# Designing a minibinder against ribosomal protein uL22

How can a small helical protein grip a surface that mixes charged, polar and nonpolar groups? This site on the large ribosomal subunit protein uL22 from Spirochaetota consists mostly of strands, with a helix and a loop alongside. Any partner must cover its hydrophobic side chains while giving nearby polar groups something in return for the water they lose.

Target sequence: MPQIRKARKNREEMKMEARAESKFIIVSPKKVWRVTRELRGLTYKNAMEFLREITPKPARIMEKILKSAFFNAIQKDSNLTEDDVVIKTVFVTKGPNYKRMRPRAQGRADIIKKRTSHINVVLGKREEI

Starting binder, 63 residues: SDEELIELAEDFVEDNGMSPEEFQEMKNTSGYKVMGKQVAPELESYGITFEEYTEAIEDYLNQ

Backbone model:
């Protein structure tokens, strides 16, 4: 049926994506998770409103990342509004563990490991249903 | 080793709070390739392929 092919083609043609990331962040995954789980599927407008109403540090980090992703989206399509864009996904990956030398008395050095994470956001265009 | 694979997969799910559906949506975005690039150094250190890693994530999510 021609209508089935047109529907599939239209879904493929509506794939605008913009993303941003913040690398090497030292934050608690569980604190970030509580914020990020609420964002997936929201419009950018609603996501920013949600983040402004909560106070923890991860919310401020996410606001910055979302704003950067939205700016990238506008660069690709300058007609987008805050209601036209949705949070397709947000995810965290493990970054490198940095080994740092800490001098000790008596000429010895300790190795201190610092864990990092990468926080990623992907935005897409809102689909009409 | 299987223990390392399972631990890495559990860590990803616990760090992200994803449903199975949310993980599949992420796989359909450019974020999936980015995830692969970001995790590659750690996976290579354990001899784990990205495909093994994502299959373990899916297995954990569907328990």
């Amino acid at each position: 049926m021609p209508q089935i092919r047109k529907a599939r083609k239209n879904r493929e043609e509506m794939k605008m994506e913009a993303r941003a990331e913040s690398k090497f962040i030292i934050v608690s995954p569980k604190k970030v998770w509580r914020v990020t789980r609420e964002l997936r599927g929201l419009t950018y407008k609603n996501a920013m409103e949600f983040l402004r109403e909560i106070t923890p540090k991860p919310a401020r980090i996410m606001e910055k990342i979302l704003k950067s992703a939205f700016f990238n989206a506008i660069q690709k399509d300058s007609n987008l509004t805050e209601d036209d864009v949705v949070i397709k996904t947000v995810f965290v990956t493990k970054g490198p563990n940095y080994k740092r030398m800490r001098p000790r008395a008596q000429g010895r050095a300790d190795i201190i490991k610092k864990r990092t994470s990468h926080i990623n956001v992907v935005l897409g265009k809102r689909e009409e249903i | 080793s299987d223990e390392e694979l399972i631990e890495l997969a559990e860590d990803f799910v616990e760090d992200n709070g994803m449903s199975p559906e949310e993980f599949q949506e992420m796989k359909n975005t450019s974020g999936y390739k980015v995830m692969g690039k970001q995790v590659a150094p750690e996976l290579e250190s354990y001899g784990i392929t990205f495909e093994e890693y994502t299959e373990a994530i899916e297995d954990y999510l569907n328990q």

Every structure and effect described here is a computed prediction, and no binding measurement is involved. Each candidate carries one or two mutations in the binder and is compared with the template, the best design up to that point.

## The loop facing the target's R40 and F91

What does M18->I do in the loop after the binder's first helix?

Prediction: The mutation is predicted to weaken binding greatly. Methionine packs against the target's R40 and F91, whereas the isoleucine candidate has no reliable bound arrangement. Both residues are hydrophobic, but isoleucine branches next to the backbone and may lack the reach to cover this patch.

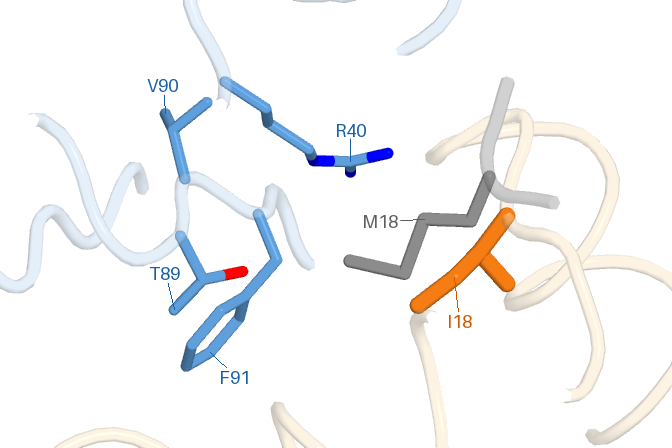
M18->I near the target's R40 and F91, with the old side chain in gray, the new one in orange and target residues in blue. The close-ups each come from a single predicted structure, whose polar contacts are dashed; a bond that most other predictions lack is treated as absent in the text.

How does M18->W fare at the same position?

Prediction: Predicted affinity rises, and this candidate becomes the template. Tryptophan keeps both of methionine's partners, the target's R40 and F91. Its broad ring plausibly covers them better, since it can lie against either an aromatic ring or the flat end of an arginine.

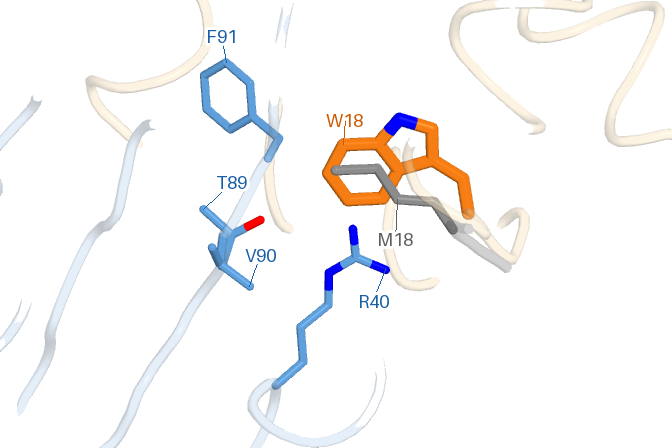
M18->W beside the target's R40 and F91.

What follows from W18->E?

Prediction: This is computed to be highly unfavorable. Glutamate forms a salt bridge with the target's R40, but the packing on R40 and F91 disappears, as does a backbone hydrogen bond between binder N16 and R40. The charge pair apparently cannot replace the nonpolar cover.

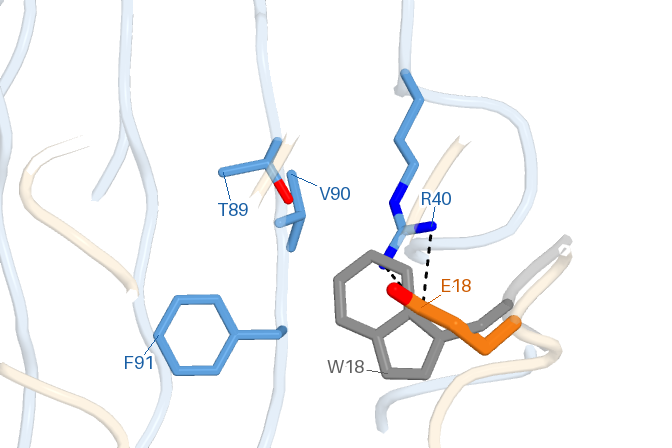
W18->E, shown with the target's R40 and F91.

## Contacts along the target's strands

How do T29->D, in the loop before helix 3, and Q38->A, within that helix, act together?

Prediction: The pair is predicted to destabilize the complex severely. In the template, binder T29 rests on the target's V122, while binder Q38 hydrogen-bonds to E21, T93 and N120 and lies against T93 and H118. The candidate cannot be placed with confidence. Alanine cannot make those side-chain bonds and aspartate brings charge toward a valine, so either could be responsible.

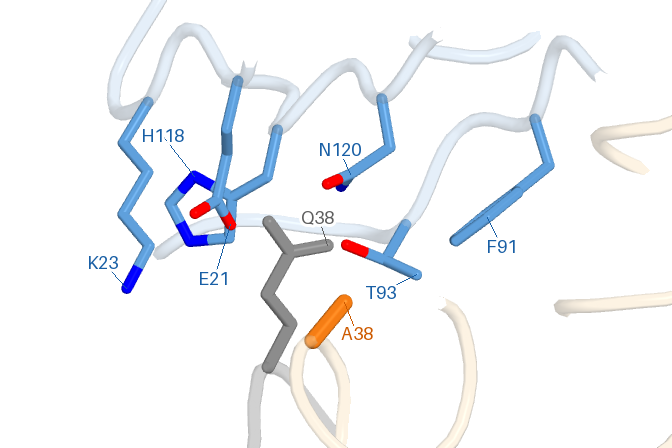
Q38->A among the target's E21, T93, H118 and N120.

What happens with N16->F in helix 1?

Prediction: Predicted affinity falls sharply. The binder's asparagine packs on the target's F91, donates a hydrogen bond to the backbone of V92 and uses its own backbone to bond with R40. With phenylalanine, no convincing complex emerges. The ring has no polar group for V92 and may also be too large.

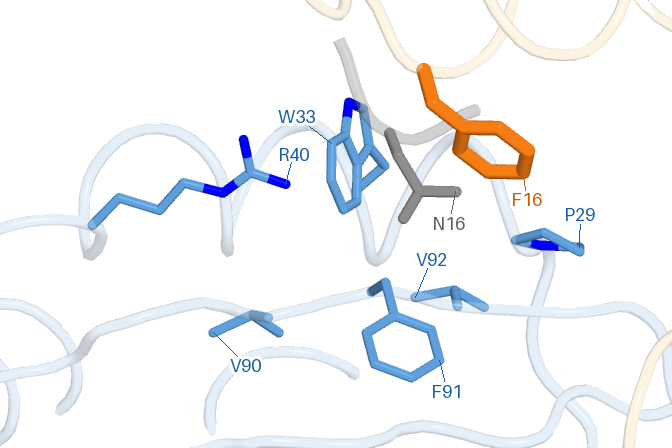
N16->F near the target's W33, R40, F91 and V92.

What is the effect of T29->I by itself?

Prediction: It is predicted to weaken binding. Threonine packs on the target's V122, and isoleucine adds E17 and T89. Binder N16 also gains contact with the target's V92, but binder M26 loses T89. The larger side chain may displace its neighbor, so touching more residues need not mean a better fit.

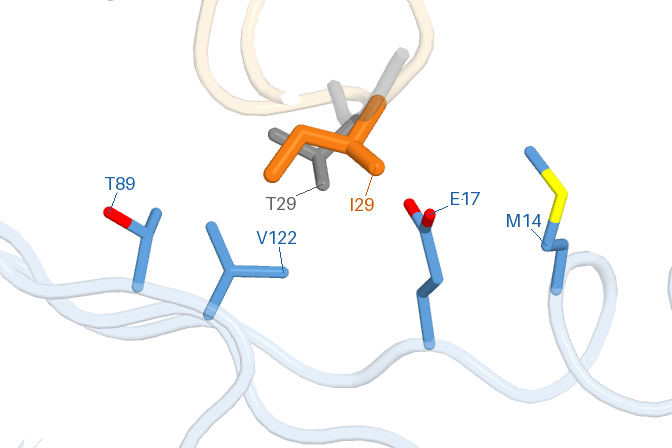
T29->I with the target's E17, T89 and V122.

How does the binder respond to F12->A in helix 1 with S30->A in helix 3?

Prediction: The combination is computed to be strongly unfavorable. Binder S30 hydrogen-bonds to the target's E17 through both side chain and backbone, while binder F12 only grazes V92 and T93. How this candidate would sit on the target is uncertain. Losing the serine hydroxyl may matter, but so may losing a phenylalanine that could support the binder's own fold.

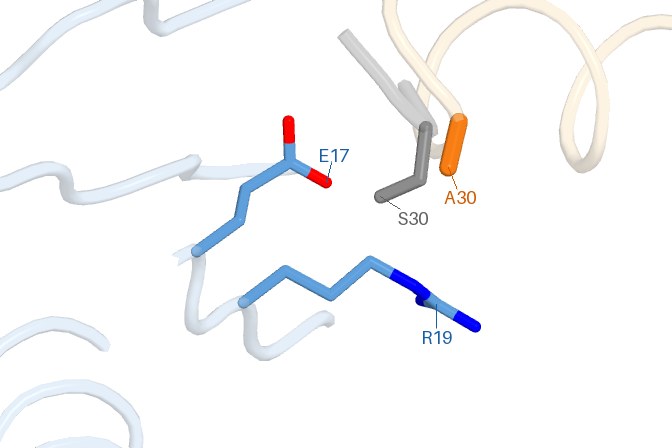
S30->A near the target's E17 and R19, with the candidate laid onto the template's pose.

## Helix 2 and the helices on either side

What does E22->Y bring to helix 2?

Prediction: Binding is predicted to weaken substantially. Glutamate lies against the target's R40 and forms a salt bridge with it, while tyrosine hardly reaches it. Binder N16 gains packing on the target's V92. These contacts alone do not establish the cause, and a bulky ring may simply fit poorly here.

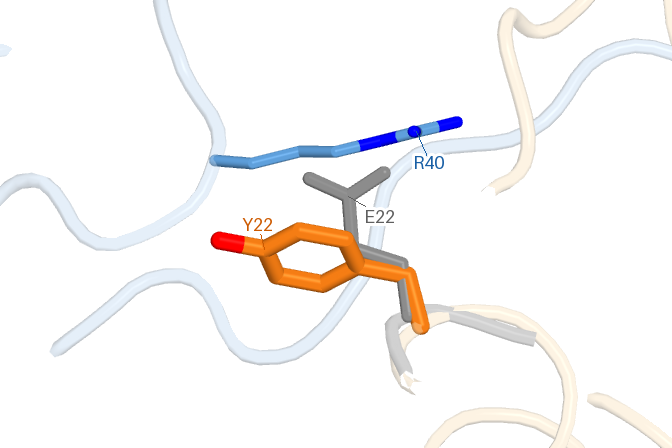
E22->Y beside the target's R40.

And what does E22->Q do there?

Prediction: Predicted affinity is essentially unchanged, and the template keeps E22. Glutamine replaces the salt bridge to the target's R40 with a hydrogen bond. A neutral polar side chain of similar size serves about as well, suggesting that the negative charge is dispensable.

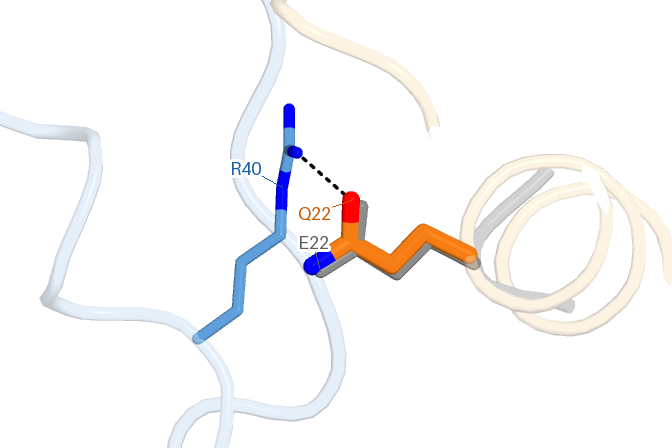
E22->Q and the target's R40.

What comes of pairing N16->D with Q38->S?

Prediction: A large drop in affinity is predicted. The model finds no dependable placement for this binder. Unlike asparagine, aspartate cannot donate a side-chain hydrogen bond to the backbone of the target's V92, and serine is probably too short to link E21, T93 and N120 as glutamine does. Their separate costs are unknown.

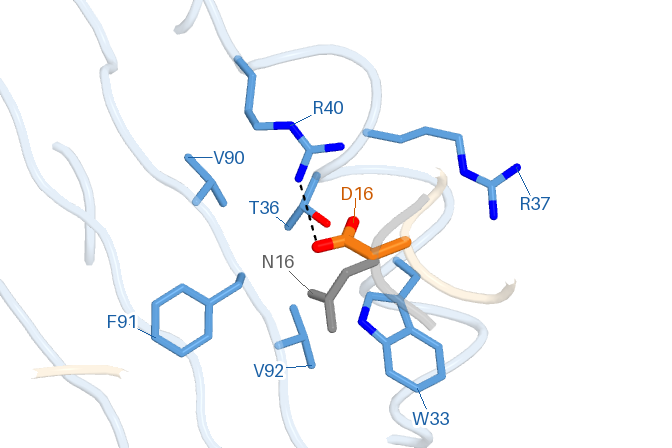
N16->D amid the target's W33, R40, F91 and V92.

How does V34->I in helix 3 compare with the template?

Prediction: It is computed to be roughly neutral and is not carried forward. Valine and isoleucine both pack on the target's R19, whose long side chain offers some nonpolar surface. The extra carbon seems to be accommodated without finding a new partner.

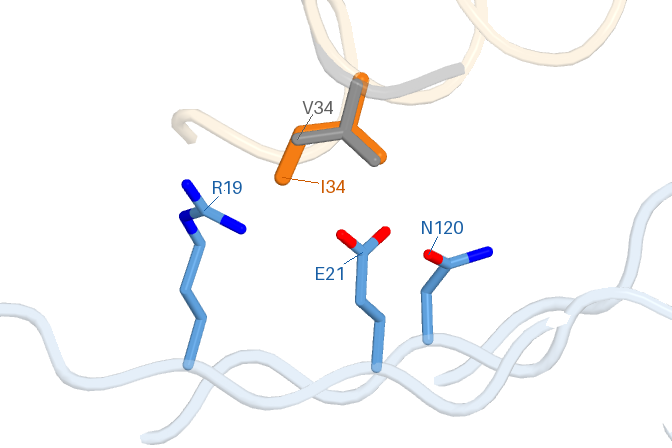
V34->I near the target's R19, E21 and N120.

What do E14->F and N16->Q do together in helix 1?

Prediction: They are predicted to destabilize the complex. Glutamine keeps asparagine's contacts with the target's R40, F91 and V92 and adds W33. Binder position 14, which only brushed W33, now makes a backbone hydrogen bond to the target's R37. Binder D15 moves from the target's P29 to W33 and R37, and binder E25 meets K88.

However, binder W18 loses the target's F91 and binder V39 loses T93. The pair appears to shift the binder, gaining contacts at the edge at the expense of central ones.

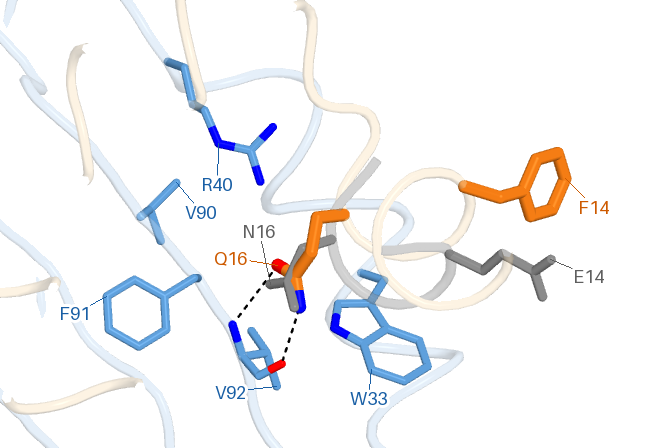
N16->Q and E14->F with the target's W33, R40, F91 and V92.

What about E14->W combined with S30->R?

Prediction: Predicted affinity falls steeply. The tryptophan finds no lasting partner on the target. Arginine keeps the backbone hydrogen bond to the target's E17 and packs against it, but gives up serine's side-chain bond and brings positive charge close to the target's K76. Repulsion may contribute, though neither mutation is tested alone.

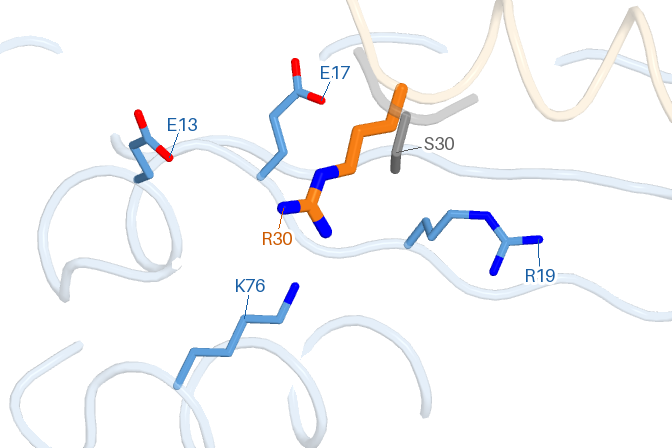
S30->R among the target's E13, E17, R19 and K76.

## The surface around the target's F91 and T93

What changes with M26->F in helix 2?

Prediction: Computed binding stays about level, so the template retains M26. Phenylalanine covers the target's T89 and F91, as methionine does. Binder V34 gains contact with F91 while binder T29 loses the target's V122, and these small adjustments may cancel out.

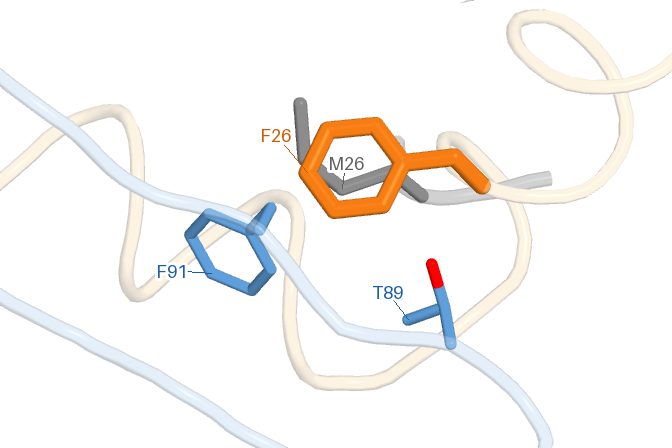
M26->F against the target's T89 and F91.

How do E22->V and E25->L affect helix 2's side of the interface?

Prediction: Together they are predicted to weaken binding drastically. In the template, binder E22 pairs with the target's R40 and binder E25 just skims K88. No trustworthy bound structure results for the candidate. Hydrophobic side chains may suit these charged surroundings poorly, and valine is also a weak helix former.

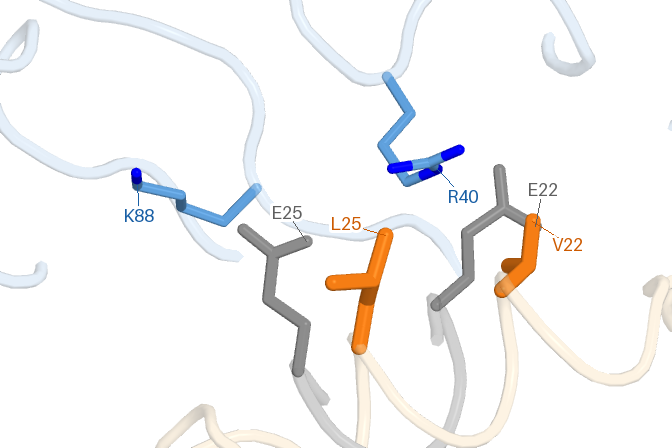
E22->V and E25->L near the target's R40 and K88.

What is the result of N16->E alongside V39->I in helix 3?

Prediction: The result is computed to be very unfavorable. Glutamate gains a salt bridge to the target's R40 and packing on W33, and keeps F91, but loses the hydrogen bond to V92's backbone. Isoleucine fails to hold valine's contact with the target's T93.

Binder E14 and D15 bond to the target's R37, with D15 leaving P29 for W33. Meanwhile binder V34 loses the target's R19, and binder Q38 loses its bond to E21. The interface seems to slide, and the effect cannot be assigned to one mutation.

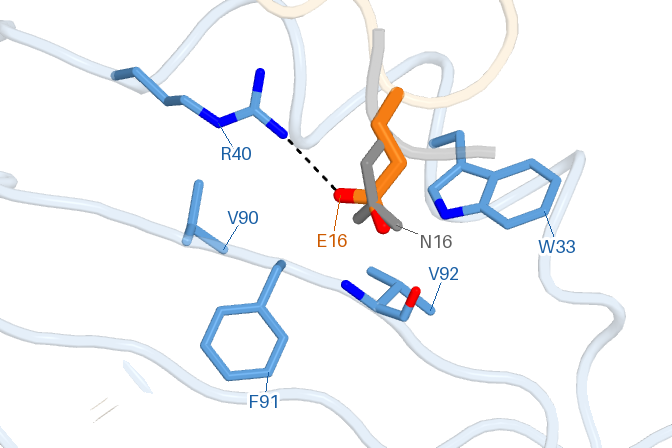
N16->E with the target's W33, R40, F91 and V92.

How does the pair E22->S and E25->D fare?

Prediction: It is predicted to strengthen binding and becomes the template. Serine gives up the salt bridge and scarcely meets the target's R40, while aspartate has no persistent target contact. The contacts do not explain the gain, and neither mutation can be credited alone. Serine and tyrosine both lose hold of R40, so tyrosine's predicted penalty more likely reflects its bulk or hydrophobicity.

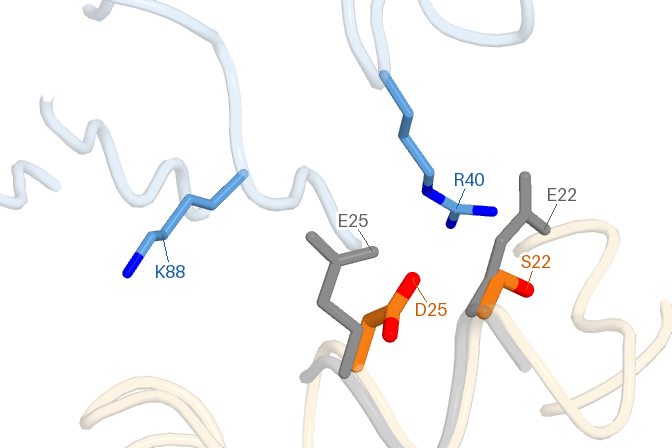
E22->S and E25->D beside the target's R40 and K88.

What does Q38->R do to this template?

Prediction: There is little change in predicted affinity, and Q38 stays. Arginine keeps the packing on the target's T93 and H118 and trades glutamine's hydrogen bonds for a salt bridge with E21. It also lies against the target's K23, where like charges may offset the benefit.

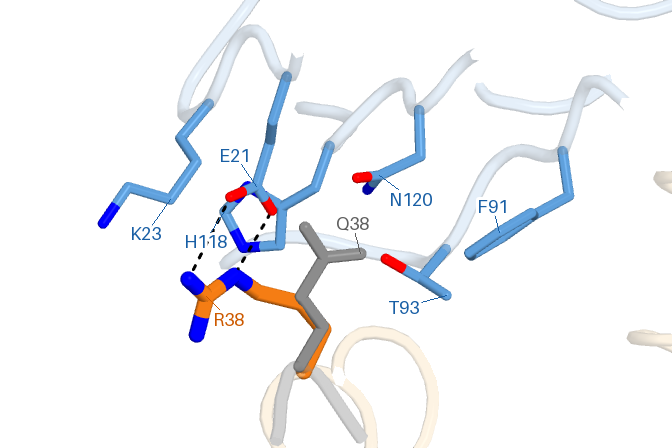
Q38->R among the target's E21, K23, T93 and H118.

What happens when W18->D is combined with V39->Y?

Prediction: The complex is predicted to be greatly destabilized. The template's packing of W18 on the target's R40 and F91, and of V39 on T93, gives way to an ill-defined placement. Aspartate probably shares glutamate's drawback at position 18, and tyrosine may crowd T93, but the two effects are not separated.

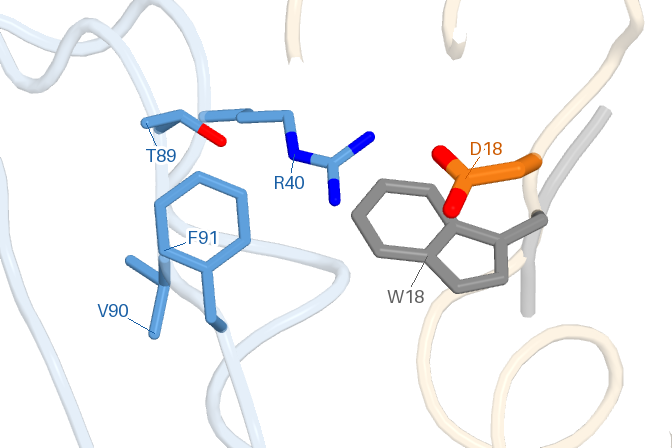
W18->D near the target's R40 and F91.

## What the target asks of a binder

The best design carries M18->W, E22->S and E25->D. Its interface is modelled with confidence, and its predicted binding is far stronger than that of the starting binder.

Best design: SDEELIELAEDFVEDNGWSPESFQDMKNTSGYKVMGKQVAPELESYGITFEEYTEAIEDYLNQ

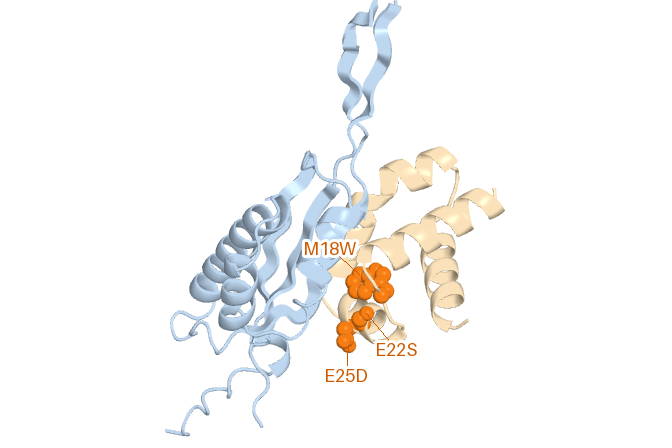
The whole complex, with the target in pale blue, the binder in pale orange and the side chains that differ from the start as orange spheres.

The predictions favor hydrophobic cover around the target's F91, supplied by binder W18, M26 and M35. Tryptophan does best among the residues tried at position 18, while position 26 accepts methionine or phenylalanine. Next to them, binder N16 packs on F91 and hydrogen-bonds to the backbone of the target's V92, and every candidate that replaces it is predicted to bind less well.

Along the strands, the favored design keeps binder T29 against the target's K88 and V122, S30 bonded to E17, and V39 on T93, although mutations at 30 and 39 are only tested in pairs. Binder position 34 takes valine or isoleucine against the target's R19. Position 38 appears to need a long polar side chain, glutamine or arginine, to reach the target's E21. At the rim, binder D15 and E42 form salt bridges with the target's K30 and K94, though their value is untested. Binder positions 22 and 25 do best as a short, polar pair.

The predictions argue against isoleucine or an acid at binder position 18, an aromatic ring at 16 or 22, isoleucine at 29, and a hydrophobic pair at 22 and 25. They also disfavor trading the packing on the target's F91 for a salt bridge or for extra contacts at the edge of the site.